Student: The site on this target, ribosome-binding factor A from Candidatus Tectomicrobia, features a loop phenylalanine flanked by an aspartate and a histidine. Our binder is a nanobody, numbered sequentially along its chain.

The target is: MTSYRPARVGELIQAELAQLLLKELKDPRLELTTISHVEVAPDFHHARVYISRMGSAEDQENALAGFQRATGFIRGRLGKRLKLRYVPKLEFVIDTGIAYGVRISSILNELVPQEQDDDPET

The starting nanobody is: EVQLVESGGGLVQAGGSLRLSCVASGITISDDILAWYRQPPGNERDWVATIADDETYYADSVKGRFTVSRDNAKNTLYLQMNSLEPEDTATYYCWDYDNNIWGQGTLVTVSS

Predicted structure:
């Protein structure tokens, strides 16, 4: 039995978004960024995109702002390239480590915009 | 012509049960990712349940009380709702992710 439809959509989004970042997204704030991981929520309506950005906290904030500004363009290109009739809404976050991926999935499930970012301790 | 039509909503007392149906026409939904959403009065639409292949997923607020299923021979998606609470009052919608099509909704009202 095949059981990983959300993960499959996440993998497709990750691969295509990486291509868009290399070829089409020209915003300087996105320099030095990579797409680490994409998690599609079980509702298939939301996805969290984990990005890695080398640099300061300001560089990371600017990268997030750049992705947020481009989200409409990104979703349009993803729909066309992946032949998806609906592309999940994308939330961009900085990838702070492997352990946080599990934590972020539970936050998406609750849909709570939090100041959980007191301090990432690693 | 493609559409999804929900039915089975109505007024029920707290603790009661209802089964919602979503019948598809113009498409076959047997291999699609399908979901139930609900919109409480005056609020945003909330995810309820998803069925993908043989796997089912549920919002925490309905786990253990609601069951999503489908009958491919009838081209129909179901939501069995047990132990209903007033907070379950909403218009319930079905959604076909693969085709990005919504039904018109069926109203469920749970009285205390």
């Amino acid at each position: 039995m095949t059981s990983y439809r959300p993960a499959r959509v996440g993998e497709l989004i990750q691969a295509e978004l990486a291509q868009l970042l290399l070829k089409e997204l020209k915003d300087p704030r996105l320099e030095l960024t990579t797409i680490s991981h994409v998690e599609v929520a079980p509702d298939f309506h939301h996805a969290r995109v984990y990005i890695s950005r080398m640099g300061s906290a300001e560089d990371q904030e600017n990268a997030l702002a750049g992705f947020q500004r481009a989200t409409g363009f990104i979703r349009g290109r993803l729909g066309k390239r992946l032949k998806l009739r609906y592309v999940p809404k994308l939330e961009f976050v900085i990838d702070t480590g492997i352990a946080y991926g599990v934590r972020i999935s539970s936050i998406l499930n609750e849909l709570v915009p939090q100041e959980q970012d007191d301090d990432p301790e690693t | 012509e493609v559409q999804l039509v929900e039915s089975g909503g109505g007024l029920v007392q707290a603790g009661g049960s209802l089964r919602l149906s979503c019948v598809a026409s113009g498409i076959t939904i047997s291999d699609d990712i399908l979901a139930w959403y609900r919109q409480p009065p005056g609020n945003e639409r909330d995810w309820v349940a998803t069925i993908a292949d043989d796997e089912t997923y549920y919002a925490d607020s309905v786990k253990g009380r609601f069951t999503v299923s489908r009958d491919n021979a009838k081209n129909t998606l179901y939501l069995q709702m047990n132990s209903l609470e007033p907070e379950d009052t909403a218009t319930y919608y079905c959604w076909d992710y693969d085709n990005n099509i919504w039904g018109q909704g069926t109203l469920v009202t749970v009285s205390s």

How do they meet?

Tutor: The target's Phe44 lies against the binder's Ile33, Thr50, Trp95 and Tyr97. Nearby, the binder's CDR3 loop reaches target Arg85 and Tyr86. All structures and outcomes here are model predictions, and experiments might disagree.

Student: What does Asp98Glu do in CDR3?

Tutor: It is predicted to impair binding severely. Asp98 only grazes the target's Arg85, yet glutamate, with the same charge and one more carbon, leaves no reliable pose. That faint contact doesn't explain the loss.

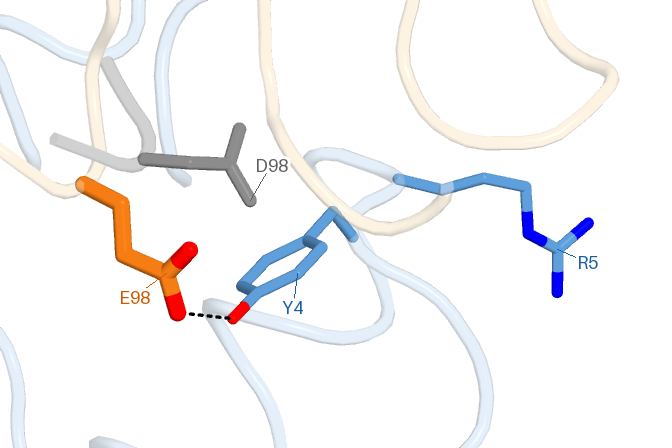
Asp98Glu near target Tyr4 and Arg5, with the old side chain gray, the new one orange and target residues blue. Each close-up shows one of several predicted models, with close polar atoms joined by dashes; the discussion ignores those that don't recur across predictions.

Student: And Asn100Phe, in the same loop?

Tutor: This is expected to reduce affinity sharply. Asn100 hydrogen-bonds to the backbone of target Arg85 and rests against Arg85 and Tyr86. The mutant has no dependable placement, perhaps because phenylalanine adds bulk and lacks a polar side chain.

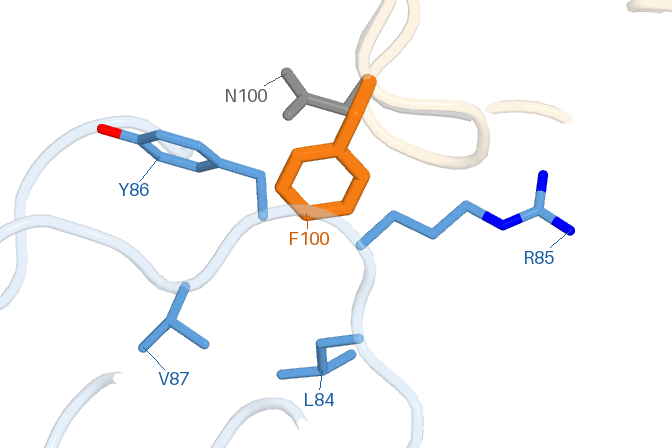
Asn100Phe overlaid on the earlier pose, beside target Leu84, Arg85, Tyr86 and Val87.

Student: What about Asn100Met?

Tutor: Methionine is also predicted to impair binding greatly, with no convincing complex. It is more flexible than a ring, but presumably cannot replace the amide's bond to the target backbone.

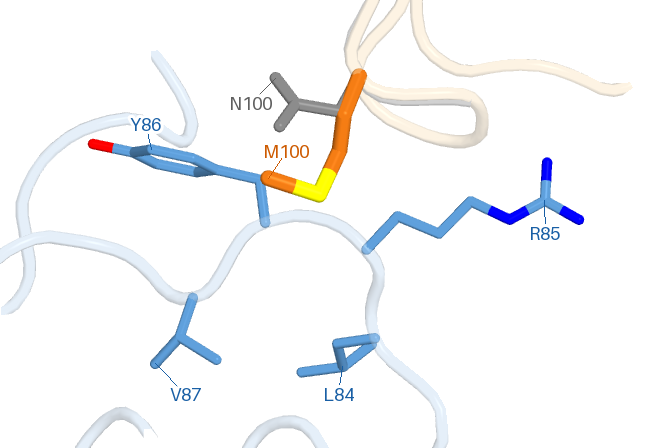
Asn100Met overlaid on the earlier pose, beside target Leu84, Arg85, Tyr86 and Val87.

Student: How does Ile33Val fare in CDR1?

Tutor: It is expected to enhance affinity, and becomes the current lead. Isoleucine touches the target's Phe44; valine keeps that contact and adds Tyr4. Losing one carbon may let this hydrophobic side chain settle more comfortably against the target.

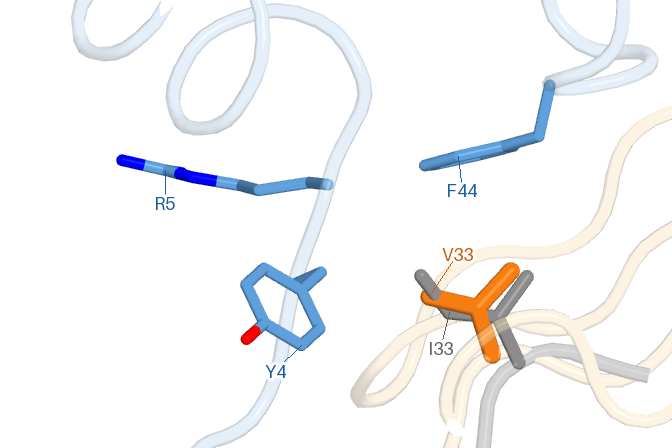
Ile33Val with target Tyr4, Arg5 and Phe44.

Student: With Val33 carried forward, what does Tyr97Trp do in CDR3?

Tutor: In this background, it is predicted to impair binding badly. Tyr97 lies against target Phe44 and Tyr86 and hydrogen-bonds to the Tyr86 backbone. Tryptophan yields no trustworthy pose, so there are no new contacts to explain why.

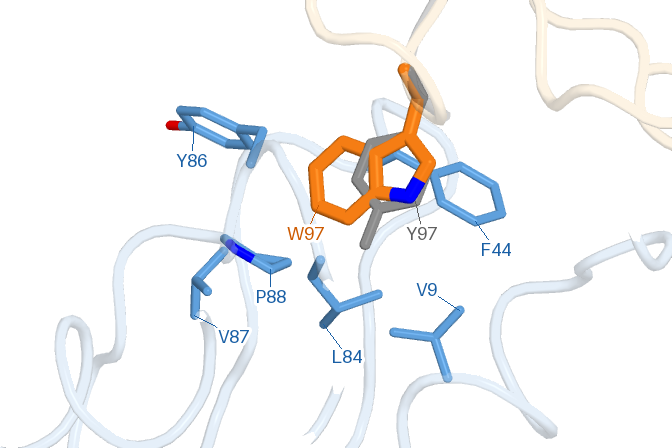
Tyr97Trp overlaid on the earlier pose, among target Val9, Phe44, Leu84, Tyr86 and Pro88.

Student: And Asn99Ser, also in CDR3?

Tutor: The substitution is expected to reduce affinity substantially. In the current lead, Asn99 merely brushes target Arg85, as does serine. Elsewhere, binder Tyr37 and Trp102 gain contact with target His45, and binder Asp98 bonds to target Tyr4, but Tyr97 loses its packing against target Tyr86. That loss may outweigh the gains.

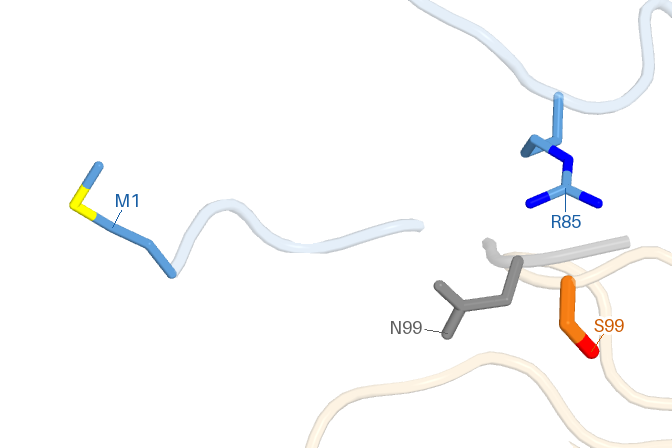
Asn99Ser with target Met1 and Arg85.

Student: What happens with Tyr97His?

Tutor: Histidine is predicted to impair binding markedly, and the mutant finds no clear position. Its smaller, more polar ring may cover the target's Phe44 and Tyr86 less well than tyrosine does.

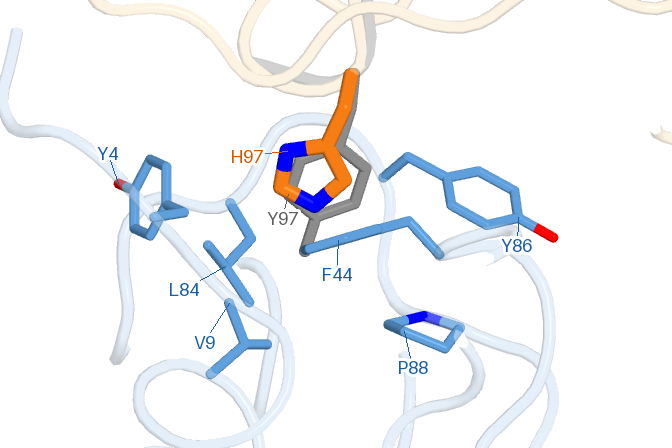
Tyr97His overlaid on the earlier pose, among target Tyr4, Val9, Phe44, Leu84 and Tyr86.

Student: Asn100Gln keeps the amide. How does it do?

Tutor: It is expected to reduce affinity steeply, again without a reliable pose. Glutamine carries the amide one carbon farther out, which suggests that the bond to the target's Arg85 backbone depends on reach as well as chemistry.

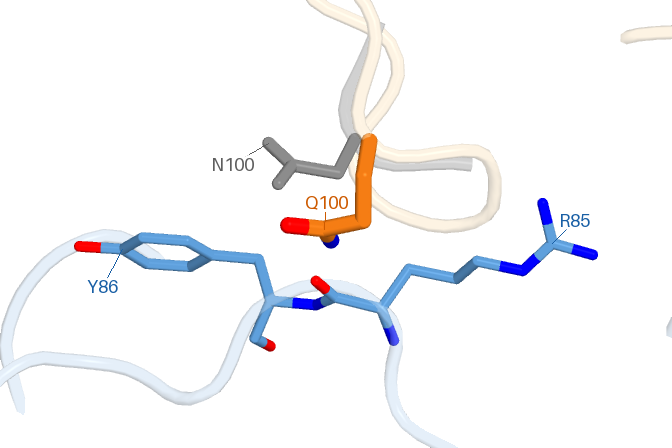
Asn100Gln overlaid on the earlier pose, beside target Arg85 and Tyr86.

Student: What about Asp53Tyr in CDR2?

Tutor: Predicted binding is essentially unchanged, so the current lead stays. Aspartate touches and hydrogen-bonds to target Ser3, while tyrosine keeps only the touch. Binder Tyr37 and Trp102 gain contacts with target His45, possibly offsetting the lost bond.

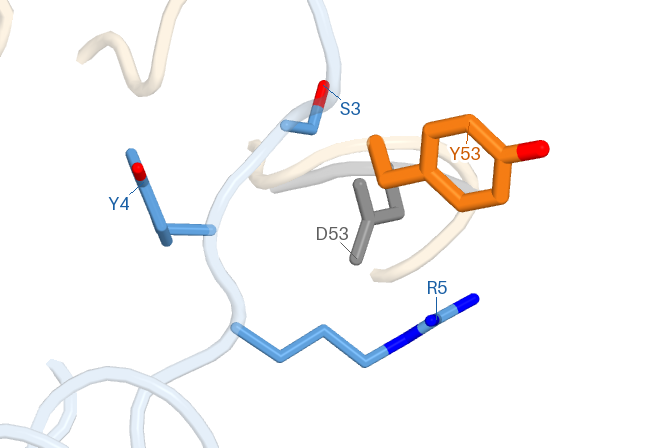
Asp53Tyr with target Ser3, Tyr4 and Arg5.

Student: And Tyr97Asp?

Tutor: Aspartate is predicted to impair binding heavily, leaving no credible complex. It removes the ring that meets target Phe44 and Tyr86 and would put a charge into largely hydrophobic surroundings, which is probably costly.

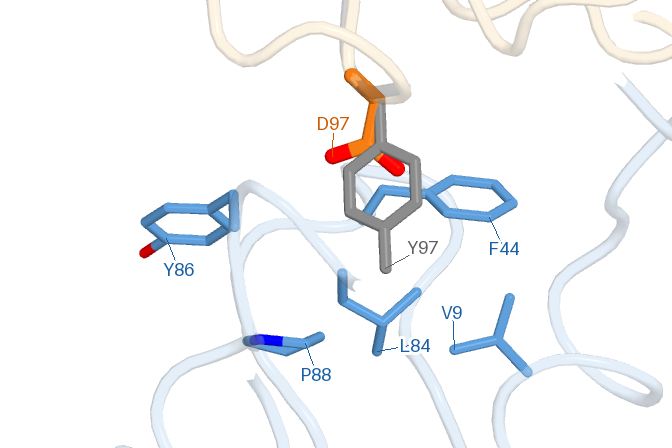
Tyr97Asp overlaid on the earlier pose, among target Val9, Phe44, Leu84, Tyr86 and Pro88.

Student: What does Thr50Glu do in CDR2?

Tutor: This one is expected to reduce affinity drastically. Thr50 hydrogen-bonds to the backbone of target Pro42 and sits against Phe44, whereas the mutant's placement is uncertain. Glutamate may be too long here, and its charge could clash with the target's Asp43.

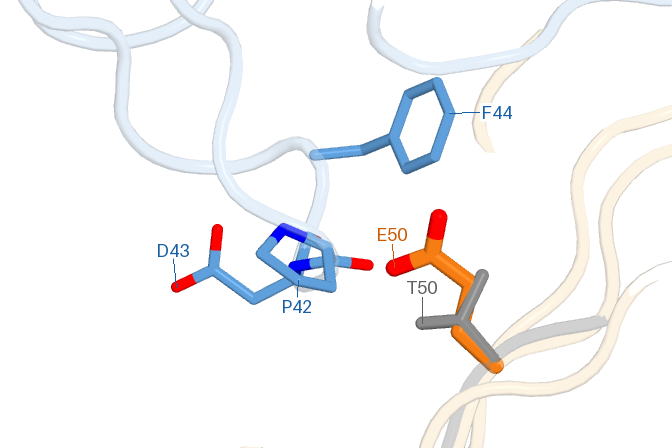
Thr50Glu overlaid on the earlier pose, beside target Pro42, Asp43 and Phe44.

Student: How about Asn99Tyr?

Tutor: It is predicted to improve binding, and the current lead now carries Ile33Val/Asn99Tyr. Where asparagine hardly reaches target Arg85, tyrosine rests against it. An aromatic face suits arginine's long chain and flat charged end, a surface serine cannot offer. The pose also shifts, so the benefit may not be purely local.

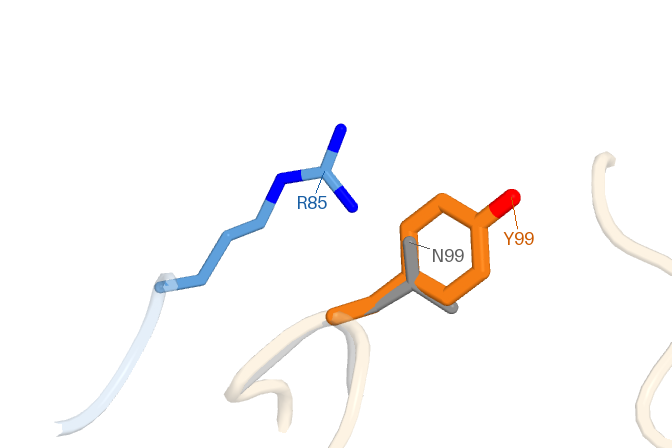
Asn99Tyr beside target Arg85, with the old binder overlaid on the new pose.

Student: And Ala52Val in CDR2?

Tutor: Expected affinity stays about level, and Ala52 is retained. Both side chains touch the target's Arg5. The pose moves, but the extra methyl groups find no new partner.

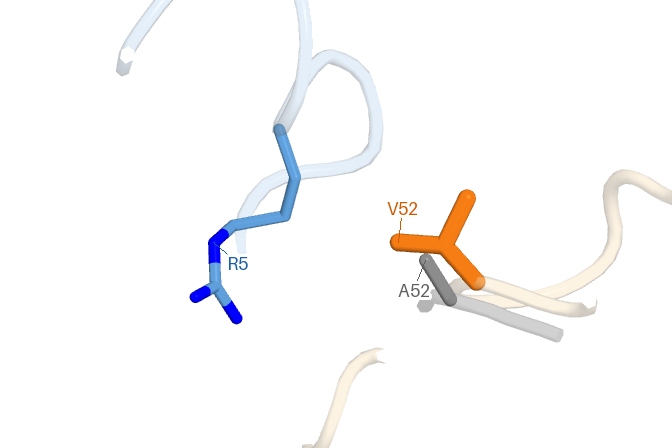
Ala52Val beside target Arg5.

Student: What does Asn100Tyr do?

Tutor: It is expected to reduce affinity greatly, with no dependable pose. Despite its hydroxyl, tyrosine apparently cannot reproduce asparagine's compact fit against target Arg85 and Tyr86. Every replacement tried here is larger, so crowding could be the common problem.

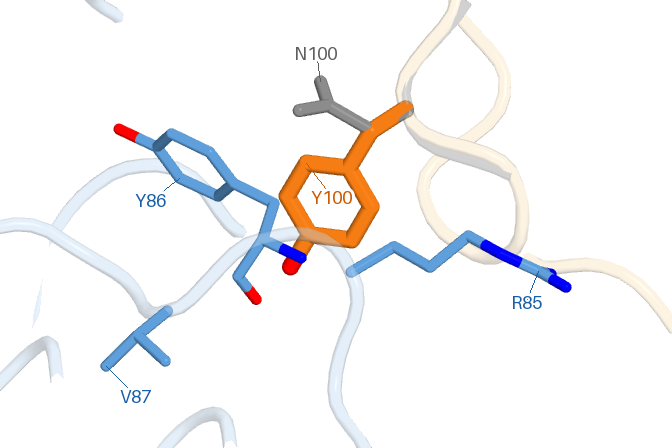
Asn100Tyr overlaid on the earlier pose, beside target Arg85, Tyr86 and Val87.

Student: And Tyr57Phe in CDR2?

Tutor: It makes little difference to predicted binding and is not kept. Tyrosine touches target Tyr4 and Pro42; phenylalanine adds Pro6, while binder Asp53 gains a salt bridge to target Arg8. The hydroxyl seems dispensable, and extra contacts alone don't guarantee a gain.

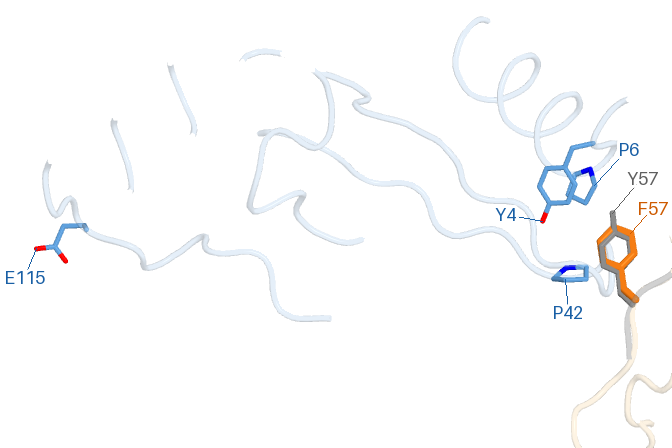
Tyr57Phe with target Tyr4, Pro6, Pro42 and Glu115.

Student: What does Tyr97Trp do with Tyr99 present?

Tutor: Here it is predicted to improve binding, and it joins the current lead. Tryptophan preserves tyrosine's contacts with target Phe44 and Tyr86, including the backbone hydrogen bond, and also reaches Val9 and Leu84. Only Asn99Tyr separates this mutant from the earlier Trp97 one, so the shifted pose may let the larger ring fit this hydrophobic patch.

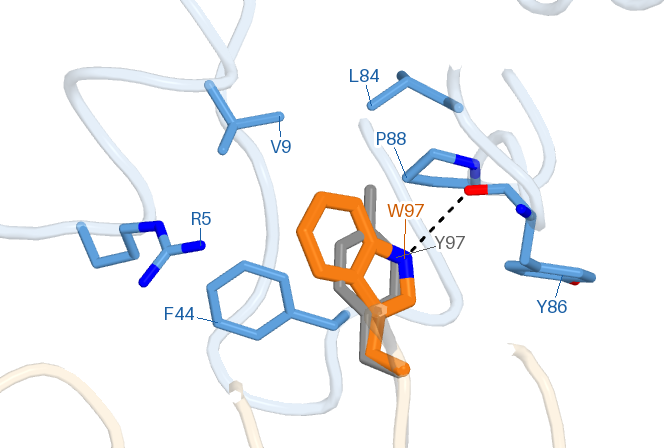
Tyr97Trp among target Arg5, Val9, Phe44, Leu84, Tyr86 and Pro88.

Student: Which design is best overall?

Tutor: Ile33Val/Tyr97Trp/Asn99Tyr, which is expected to enhance affinity greatly over the start and has a confidently modelled interface.

Its sequence is: EVQLVESGGGLVQAGGSLRLSCVASGITISDDVLAWYRQPPGNERDWVATIADDETYYADSVKGRFTVSRDNAKNTLYLQMNSLEPEDTATYYCWDWDYNIWGQGTLVTVSS

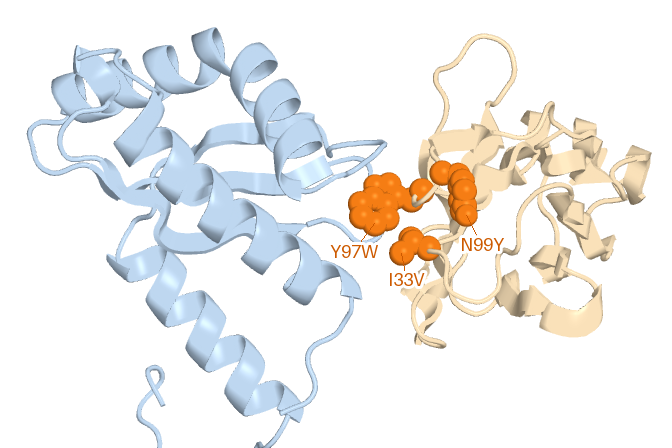
The whole final complex, target pale blue and binder pale orange, with side chains that differ from the start as orange spheres.

Student: So what does this target want from a binder?

Tutor: The predictions favor surrounding target Phe44 with compact Val33 and Thr50 and the large rings of Trp95 and Trp97. Trp97 also covers target Val9, Leu84 and Tyr86, but is favored only alongside Tyr99, whose ring meets target Arg85.

They also favor keeping hydrogen bonds to the target's backbone: Thr50 to Pro42, Trp97 to Tyr86 and Asn100 to Arg85. Framework Tyr37 bonds to the target's Asp43 backbone and Trp47 lies against that loop, though neither is varied. The binder's Asp53 forms salt bridges with target Arg5 and Arg8, and its Asp98 with Arg5.

Binder positions 52, 53 and 57 tolerate the substitutions tried. The predictions argue against glutamate at 50 or 98, histidine or aspartate at 97, serine at 99, and larger replacements for Asn100.